# Editing a minibinder against a DUF4178 protein

This site on the DUF4178 domain-containing protein from Muriicola jejuensis poses a problem of mixed chemistry. Its strands and loops place greasy side chains beside charged ones, so a binder has to cover nonpolar surface without leaving buried charges unpaired.

Target sequence: MDIQSIENTVSLIDKNEKLKRSVLNWEELTEQTKINDSEFLVWSKNDTIYKVSLASLSPRGTIKFIIYCHEGNPIKIVEMEHFNSADIVSQDSSKLEVTFKEEIFITGFREYYPGEIEYEYEVLTEGSRMITDMYCQVNELLHPLEVAYKGLKK

Starting binder, 85 residues in three helices: SQEEANRQLLEKIKQLAARHYKAFFKEDPPDLESMDLDELDEALEAILEKGKAKKAESGDKAAKNFLITMKRLLVHFDGVRAILQ

A model of the two together, with the target as the first chain:
């Protein structure tokens, strides 16, 4: 898929009111004993996942990951940082929030043998990444999709 | 692993906080490396509050950039704490 087709598909997924939205427990599904402020949402139809959202919510801001799927395959990953900057004073309040957004458009994939998928992708970044030397491979960023399928199977 | 990745992220947060502290205040930073997660939360907030006090004294752009940096580090720290705690 090219970027325009991915964006069109993503828009259709976000507008699709017939998708079932499930609220899942991230900590339980990943066998973590710690309680945290996370939000783990899955949009599906007939056991097919179309969208996954994992957010870390705090009074200081939000870090959110979104994965979009088409026909069972990941097509886009979005990372967003949203910051509460109300206490950084007296400036134009609309410009006090620092927004970071990174979009990974998964344009193709190749499976060398079962379970070994290499993704082709393009990246669009708005703002600056706070911690630049912690970049993960696409397969690692897709972990929430695996957890989502586990959570829906029960 | 998610835990190992977040421990590395925690170390980067400490390093960045110390570096920006030193650059902005021209002082040695607190010993963030010796702190547990609760002590770090308090220390990072104290650094932010110290920066706000200095912004009130002086010109603005470097102080504003420092405060934005510290706020972003705190949001990332919250995420790490939620996983490692």
């Amino acid at each position: 898929m090219d970027i325009q087709s991915i964006e069109n598909t993503v828009s259709l997924i976000d507008k699709n009111e017939k998708l079932k939205r499930s609220v899942l427990n991230w900590e339980e599904l990943t066998e973590q004993t710690k309680i945290n402020d996370s939000e783990f949402l899955v949009w599906s139809k007939n056991d097919t996942i179309y969208k996954v959202s994992l957010a870390s919510l705090s009074p200081r801001g939000t870090i959110k990951f979104i994965i979009y799927c088409h026909e069972g395959n990941p097509i886009k990953i979005v990372e967003m940082e949203h910051f509460n900057s109300a206490d950084i004073v007296s400036q134009d309040s609309s410009k006090l929030e620092v927004t970071f957004k990174e979009e990974i458009f998964i344009t193709g994939f190749r499976e060398y043998y079962p379970g070994e998928i290499e993704y082709e992708y393009e990246v669009l970044t708005e703002g600056s990444r706070m911690i630049t030397d912690m970049y993960c491979q696409v397969n690692e960023l897709l972990h929430p999709l695996e957890v989502a399928y586990k959570g829906l199977k029960k | 692993s998610q835990e190992e990745a977040n421990r590395q992220l925690l170390e980067k947060i400490k390093q960045l906080a110390a570096r920006h502290y030193k650059a902005f205040f021209k002082e040695d930073p607190p010993d963030l490396e010796s702190m547990d997660l609760d002590e770090l939360d308090e220390a990072l907030e104290a650094i932010l509050e110290k920066g706000k006090a200095k912004k009130a004294e002086s010109g603005d752009k470097a102080a504003k950039n420092f405060l934005i940096t510290m706020k972003r580090l705190l949001v990332h720290f919250d995420g790490v704490r939620a996983i490692l705690q």

All structures and binding effects described here are computed by a prediction model, and none is measured.

## L73→H and D78→Q

This pair is predicted to be very damaging. In the starting binder's third helix, L73 rests on target M130, while D78 hydrogen-bonds to target S58 and pairs with target R60. The candidate has no reliable pose. Lost nonpolar contact, lost charge or both could be responsible.

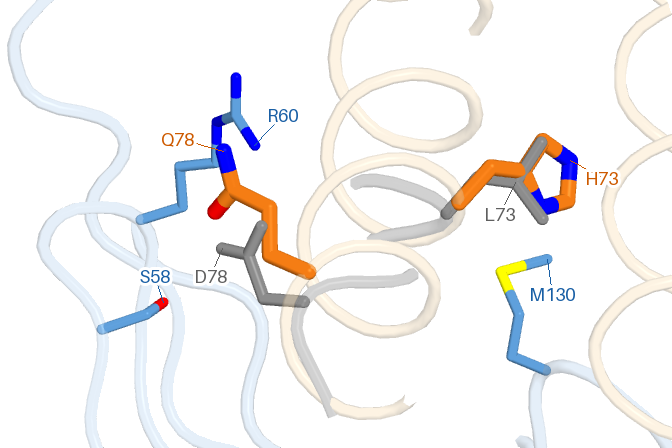
L73→H and D78→Q overlaid on the earlier pose near target S58, R60 and M130, with old side chains gray, new ones orange and target residues blue. Only one of the repeated predictions is pictured each time, with dashes for its possible hydrogen bonds; some don't hold up in repeat predictions, and the text doesn't count them.

## D60→E and D78→Q

The calculation disfavors this candidate and cannot place it confidently. Binder D60 lies in a loop with no steady target contact, so suspicion falls on D78, whose salt bridge glutamine cannot reproduce. Neither edit is isolated, however.

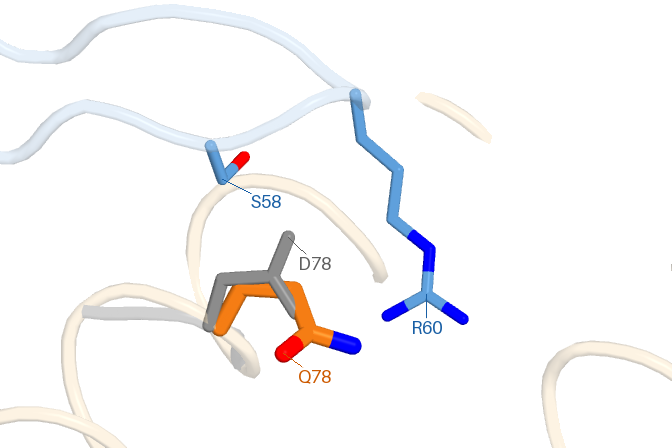
D78→Q overlaid on the earlier pose beside target S58 and R60.

## D60→N and H76→Y

These edits are predicted to be harmful, leaving the pose uncertain. Binder H76 sits against target I63, E81 and M130 and hydrogen-bonds to E81. A larger tyrosine may not fit there, though the loop edit could also contribute.

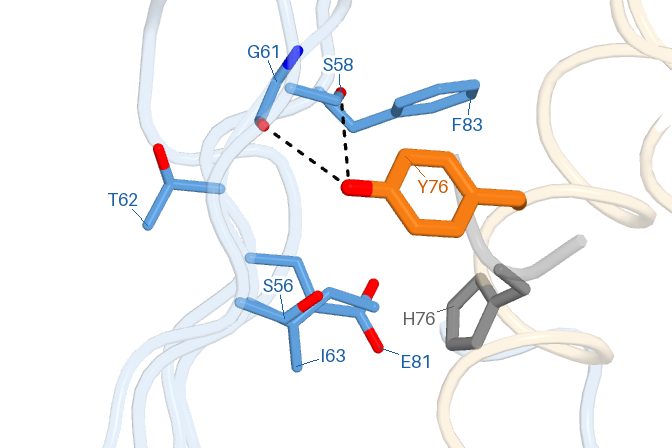
H76→Y among target S58, I63, E81 and F83.

## L74→Y

This edit is expected to reduce affinity. Binder L74, in the third helix, lies against target R60, whose side chain has a nonpolar stem. Tyrosine may be too bulky here, but no dependable pose emerges to confirm that.

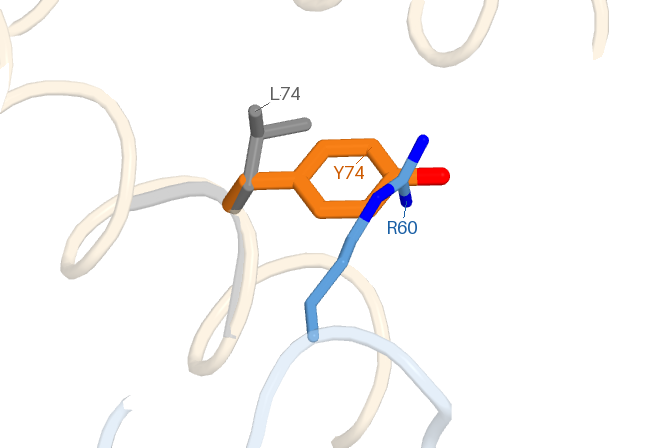
L74→Y overlaid on the earlier pose beside target R60.

## K12→M and R72→L

The candidate is far inferior by the score, and its placement is unresolved. Binder K12, in the first helix, forms a salt bridge with target D133. Binder R72 pairs with target E81, hydrogen-bonds to S128 and touches F83 and M130. Both positive charges go at once, so this comparison cannot separate them.

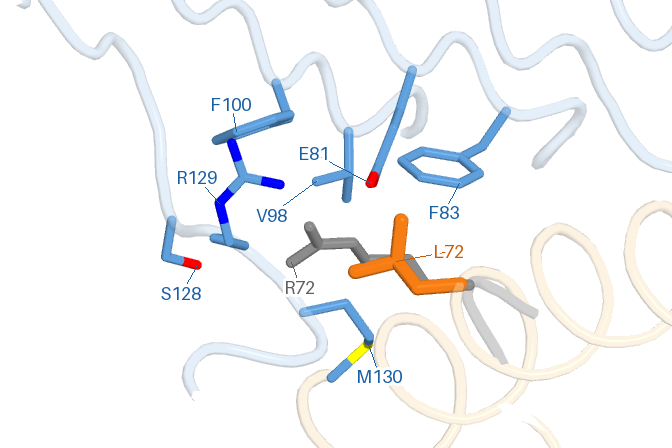
R72→L overlaid on the earlier pose among target E81, F83, S128 and M130.

## L74→D

Aspartate here is predicted to be severely harmful, and no confident pose results. An acid near target R60 might seem attractive, but binder D41, E45 and D78 already pair with that arginine. The edit probably trades useful nonpolar contact for surplus charge.

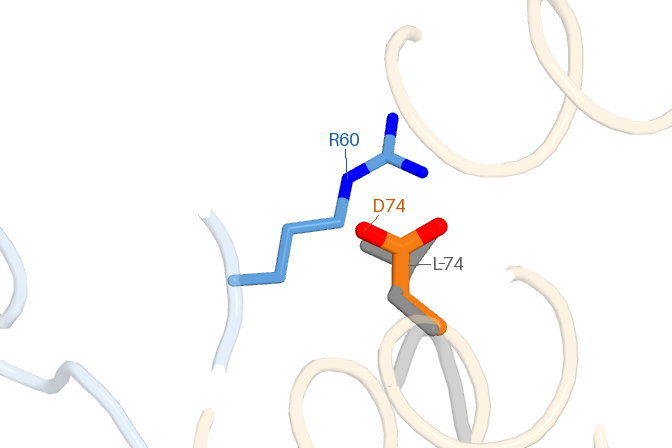
L74→D overlaid on the earlier pose next to target R60.

## L74→Y and V75→S

The calculation strongly disfavors this combination, which has no settled pose. Binder V75 covers target R60, G61 and I63. The setback exceeds that of L74→Y alone, suggesting that a small polar serine is a poor substitute on this patch.

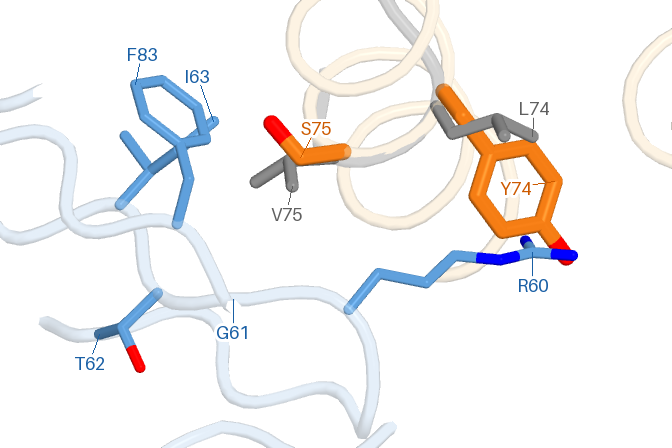
L74→Y and V75→S overlaid on the earlier pose near target R60, G61 and I63.

## R72→K

This edit is expected to reduce affinity sharply, and the pose becomes unreliable. Lysine keeps the charge but lacks arginine's reach and flat, multiply donating head. It probably cannot engage target E81 and S128 together.

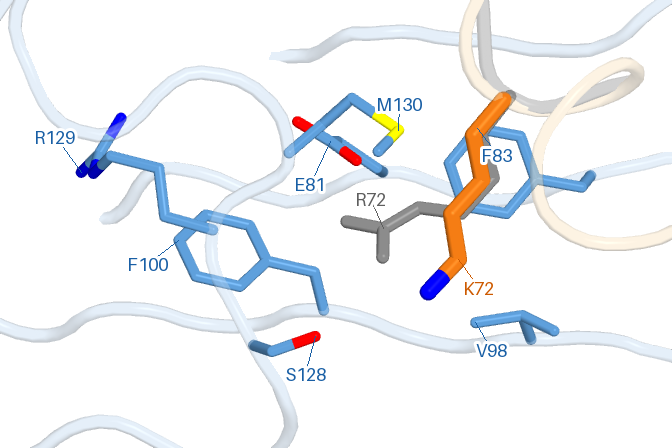
R72→K overlaid on the earlier pose among target E81, F83, S128 and M130.

## K12→M

Alone, this edit is predicted to be harmless, with no gain. Methionine stays on target I131 and adds T132 but gives up D133 and M134, and binder Q8 also leaves M134. The K12 salt bridge appears dispensable, which points to R72→L in the earlier pair. The starting binder remains the best design so far.

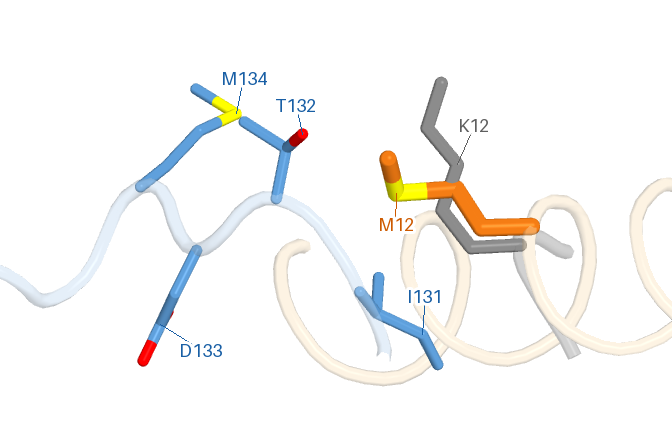
K12→M beside target I131, T132, D133 and M134.

## Q8→V

Valine is predicted to be tolerated, changing little, and is not kept. Binder Q8 touches target M134 from the first helix, whereas the shorter valine makes no steady contact. That contact seems to contribute little.

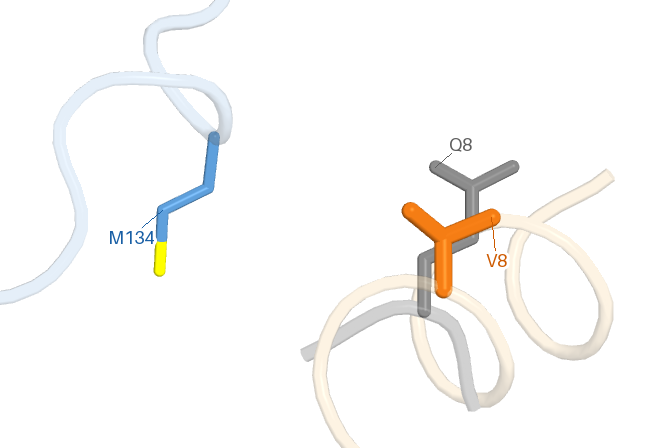
Q8→V near target M134.

## R72→L

By itself, this edit is predicted to be highly damaging, with no trustworthy pose. Leucine could in principle cover target F83 and M130, but offers nothing to E81 or S128. Together with the lysine result, this suggests that neither charge nor nonpolar bulk suffices alone.

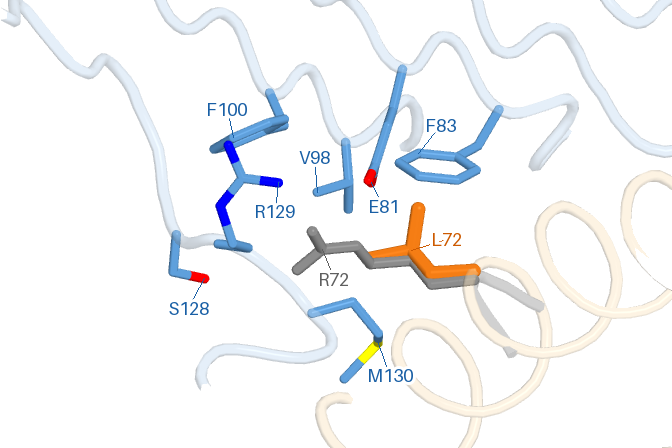
R72→L overlaid on the earlier pose near target E81, F83, S128 and M130.

## V75→G

Glycine is heavily disfavored by the calculation, and the binder's position becomes uncertain. No side chain remains to cover target G61 and I63, and glycine also tends to loosen helices. As with serine, lost nonpolar packing is a plausible cause.

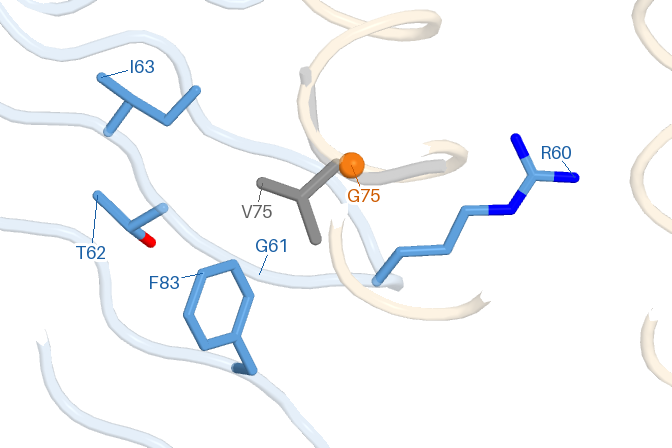
V75→G overlaid on the earlier pose by target R60, G61 and I63.

## I83→Y

The candidate is about level by the score and is not retained. Near the binder's C-terminus, I83 only grazes target K34, while tyrosine rests on Q32. This added contact at the rim brings no evident benefit.

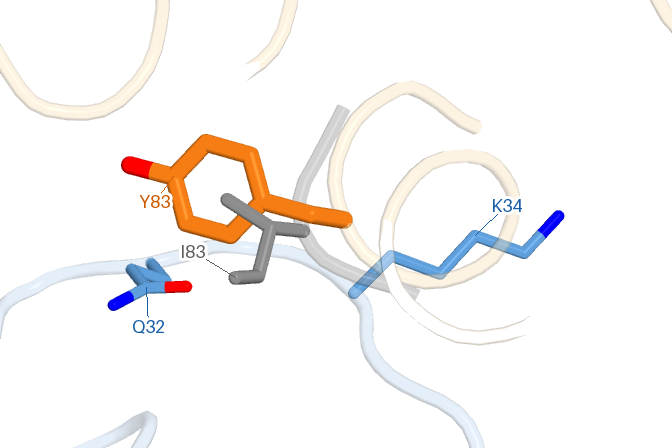
I83→Y near target Q32 and K34.

## K12→R and I68→E

Together these are expected to reduce affinity greatly, and the pose is undetermined. Arginine preserves the charge facing target D133, while glutamate puts an acid where binder I68 brushes target I88. Since position 12 accepts methionine, I68→E is the likelier cause, though it is not tested alone.

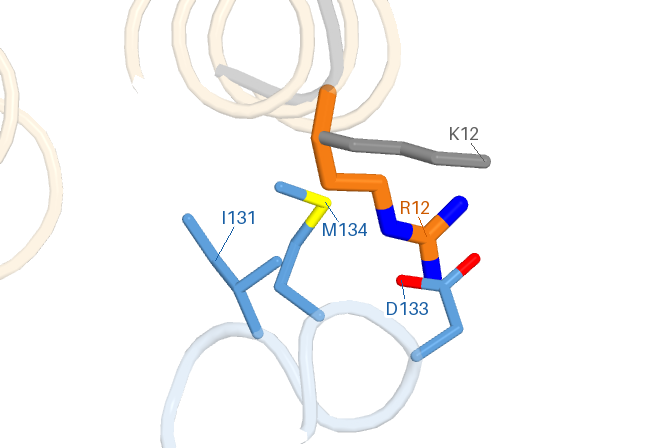
K12→R overlaid on the earlier pose beside target I131, D133 and M134.

## K64→L

This edit is predicted to be harmless but no improvement. Binder K64, early in the third helix, skims target I88. Leucine skims both I88 and V89, and binder K52 gains contact with I88. These contacts seem too peripheral to matter, and the starting binder still stands.

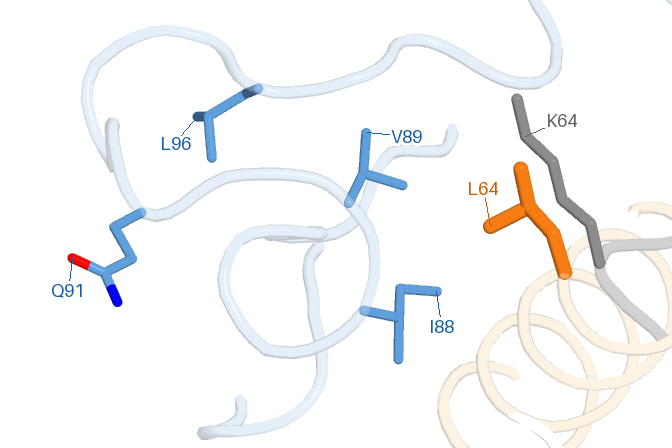
K64→L near target I88, V89, Q91 and L96.

## R19→L and T69→I

This pair is predicted to be highly advantageous and becomes the best design so far. In the binder's first helix, R19 has no steady contact, whereas leucine meets target I131. In the third, T69 grazes target M130, while isoleucine grazes S128.

The pose also shifts. Binder L16 gains target M130, and binder K71 forms a salt bridge with target E97. Binder Q8 loses M134, and L9 and K12 lose I131. The more nonpolar face may seat better on this target loop, but neither edit can take the credit alone.

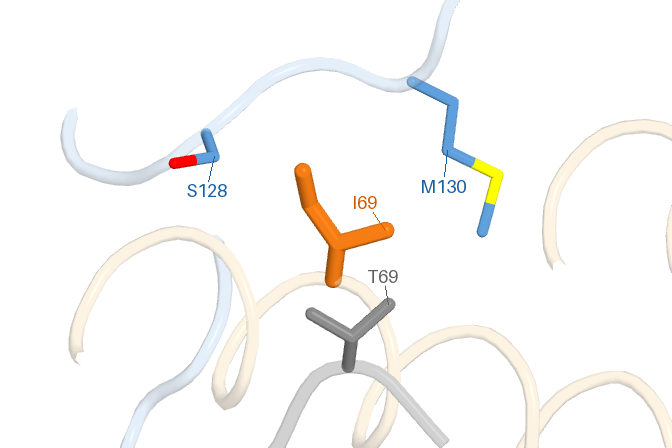
T69→I beside target S128 and M130.

## R72→L with L19 and I69 in place

The candidate is far inferior by the score to the best design so far and lacks a confident pose. After the shift, binder R72 still pairs with target E81 and bonds to the S128 backbone, now lying against T99, F100 and M130. The gains elsewhere apparently cannot replace those polar links, so arginine stays.

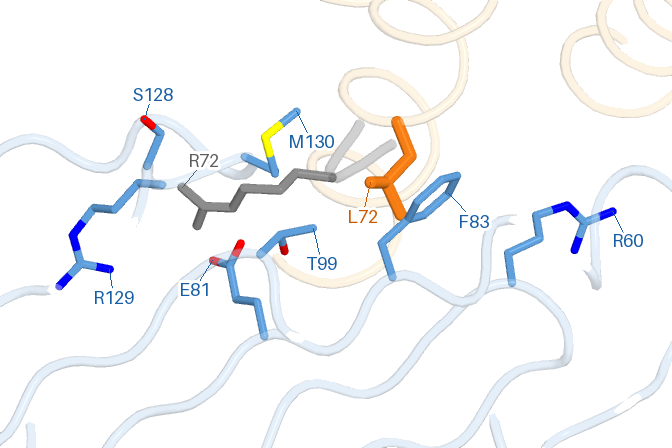
R72→L among target E81, F83, T99, S128 and M130.

## G79→I

Added to L19 and I69, this edit is expected to enhance affinity and is kept. Binder G79, in the third helix, hardly reaches target N36. Isoleucine settles onto target S56 and I63, and binder I68 gains contact with S128. The new side chain probably fills space that glycine leaves empty, and may also steady the helix.

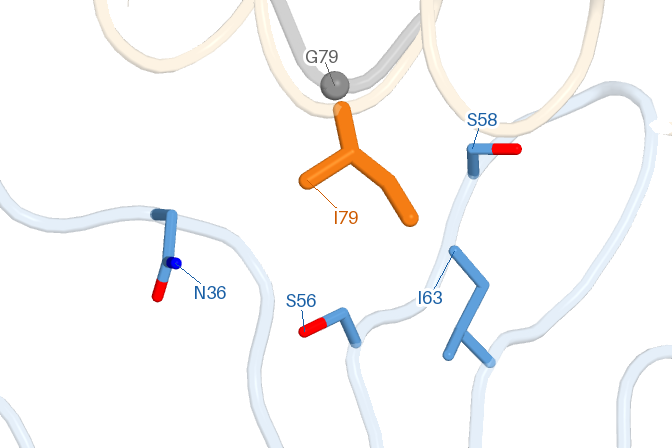
G79→I near target N36, S56, S58 and I63.

## The resulting design

The best design overall carries R19→L, T69→I and G79→I. It is far superior to the starting binder by the score, and its interface is predicted with confidence.

Final sequence: SQEEANRQLLEKIKQLAALHYKAFFKEDPPDLESMDLDELDEALEAILEKGKAKKAESGDKAAKNFLIIMKRLLVHFDIVRAILQ

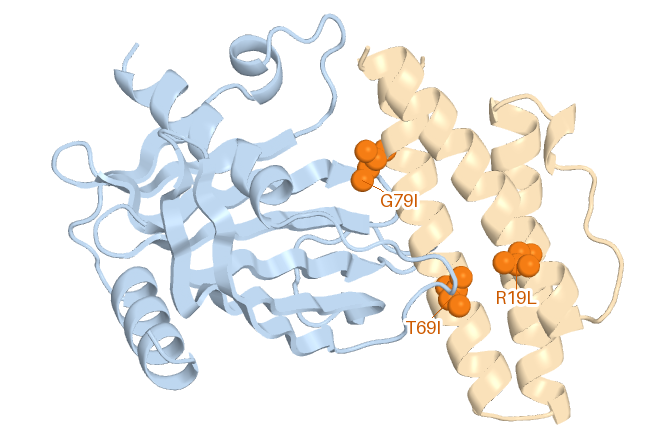
The final complex, with the target pale blue, the binder pale orange and side chains that differ from the start as orange spheres.

## What this target wants

The predictions favor an interface carried by the binder's third helix. Arginine at 72 has the clearest support: in the final model it pairs with target E81 and D133, bonds to the S128 backbone and lies on T99, F100 and M130. Around it, the calculations favor medium-sized aliphatic side chains, with L74 on target F83, V75 on G61, T62 and I63, and I79 on S56 and I63. Binder L19 and I69 are supported only as a pair, and neither holds a steady target contact in the final model.

Binder I68, L73, H76 and D78 also look worth keeping, although each is edited only in combination. I68 covers target T99 and S128, L73 covers M130, H76 bonds to E81, and D78 engages S58 and R60. Binder D41 and E45 also pair with target R60, and binder K71 with target E97. Binder R81 sits close to the like charge of R60, an untested concern.

The predictions argue against lysine or leucine at binder position 72, tyrosine or aspartate at 74, and glycine or serine at 75. The single edits tried at peripheral positions 8, 12, 64 and 83 make little predicted difference.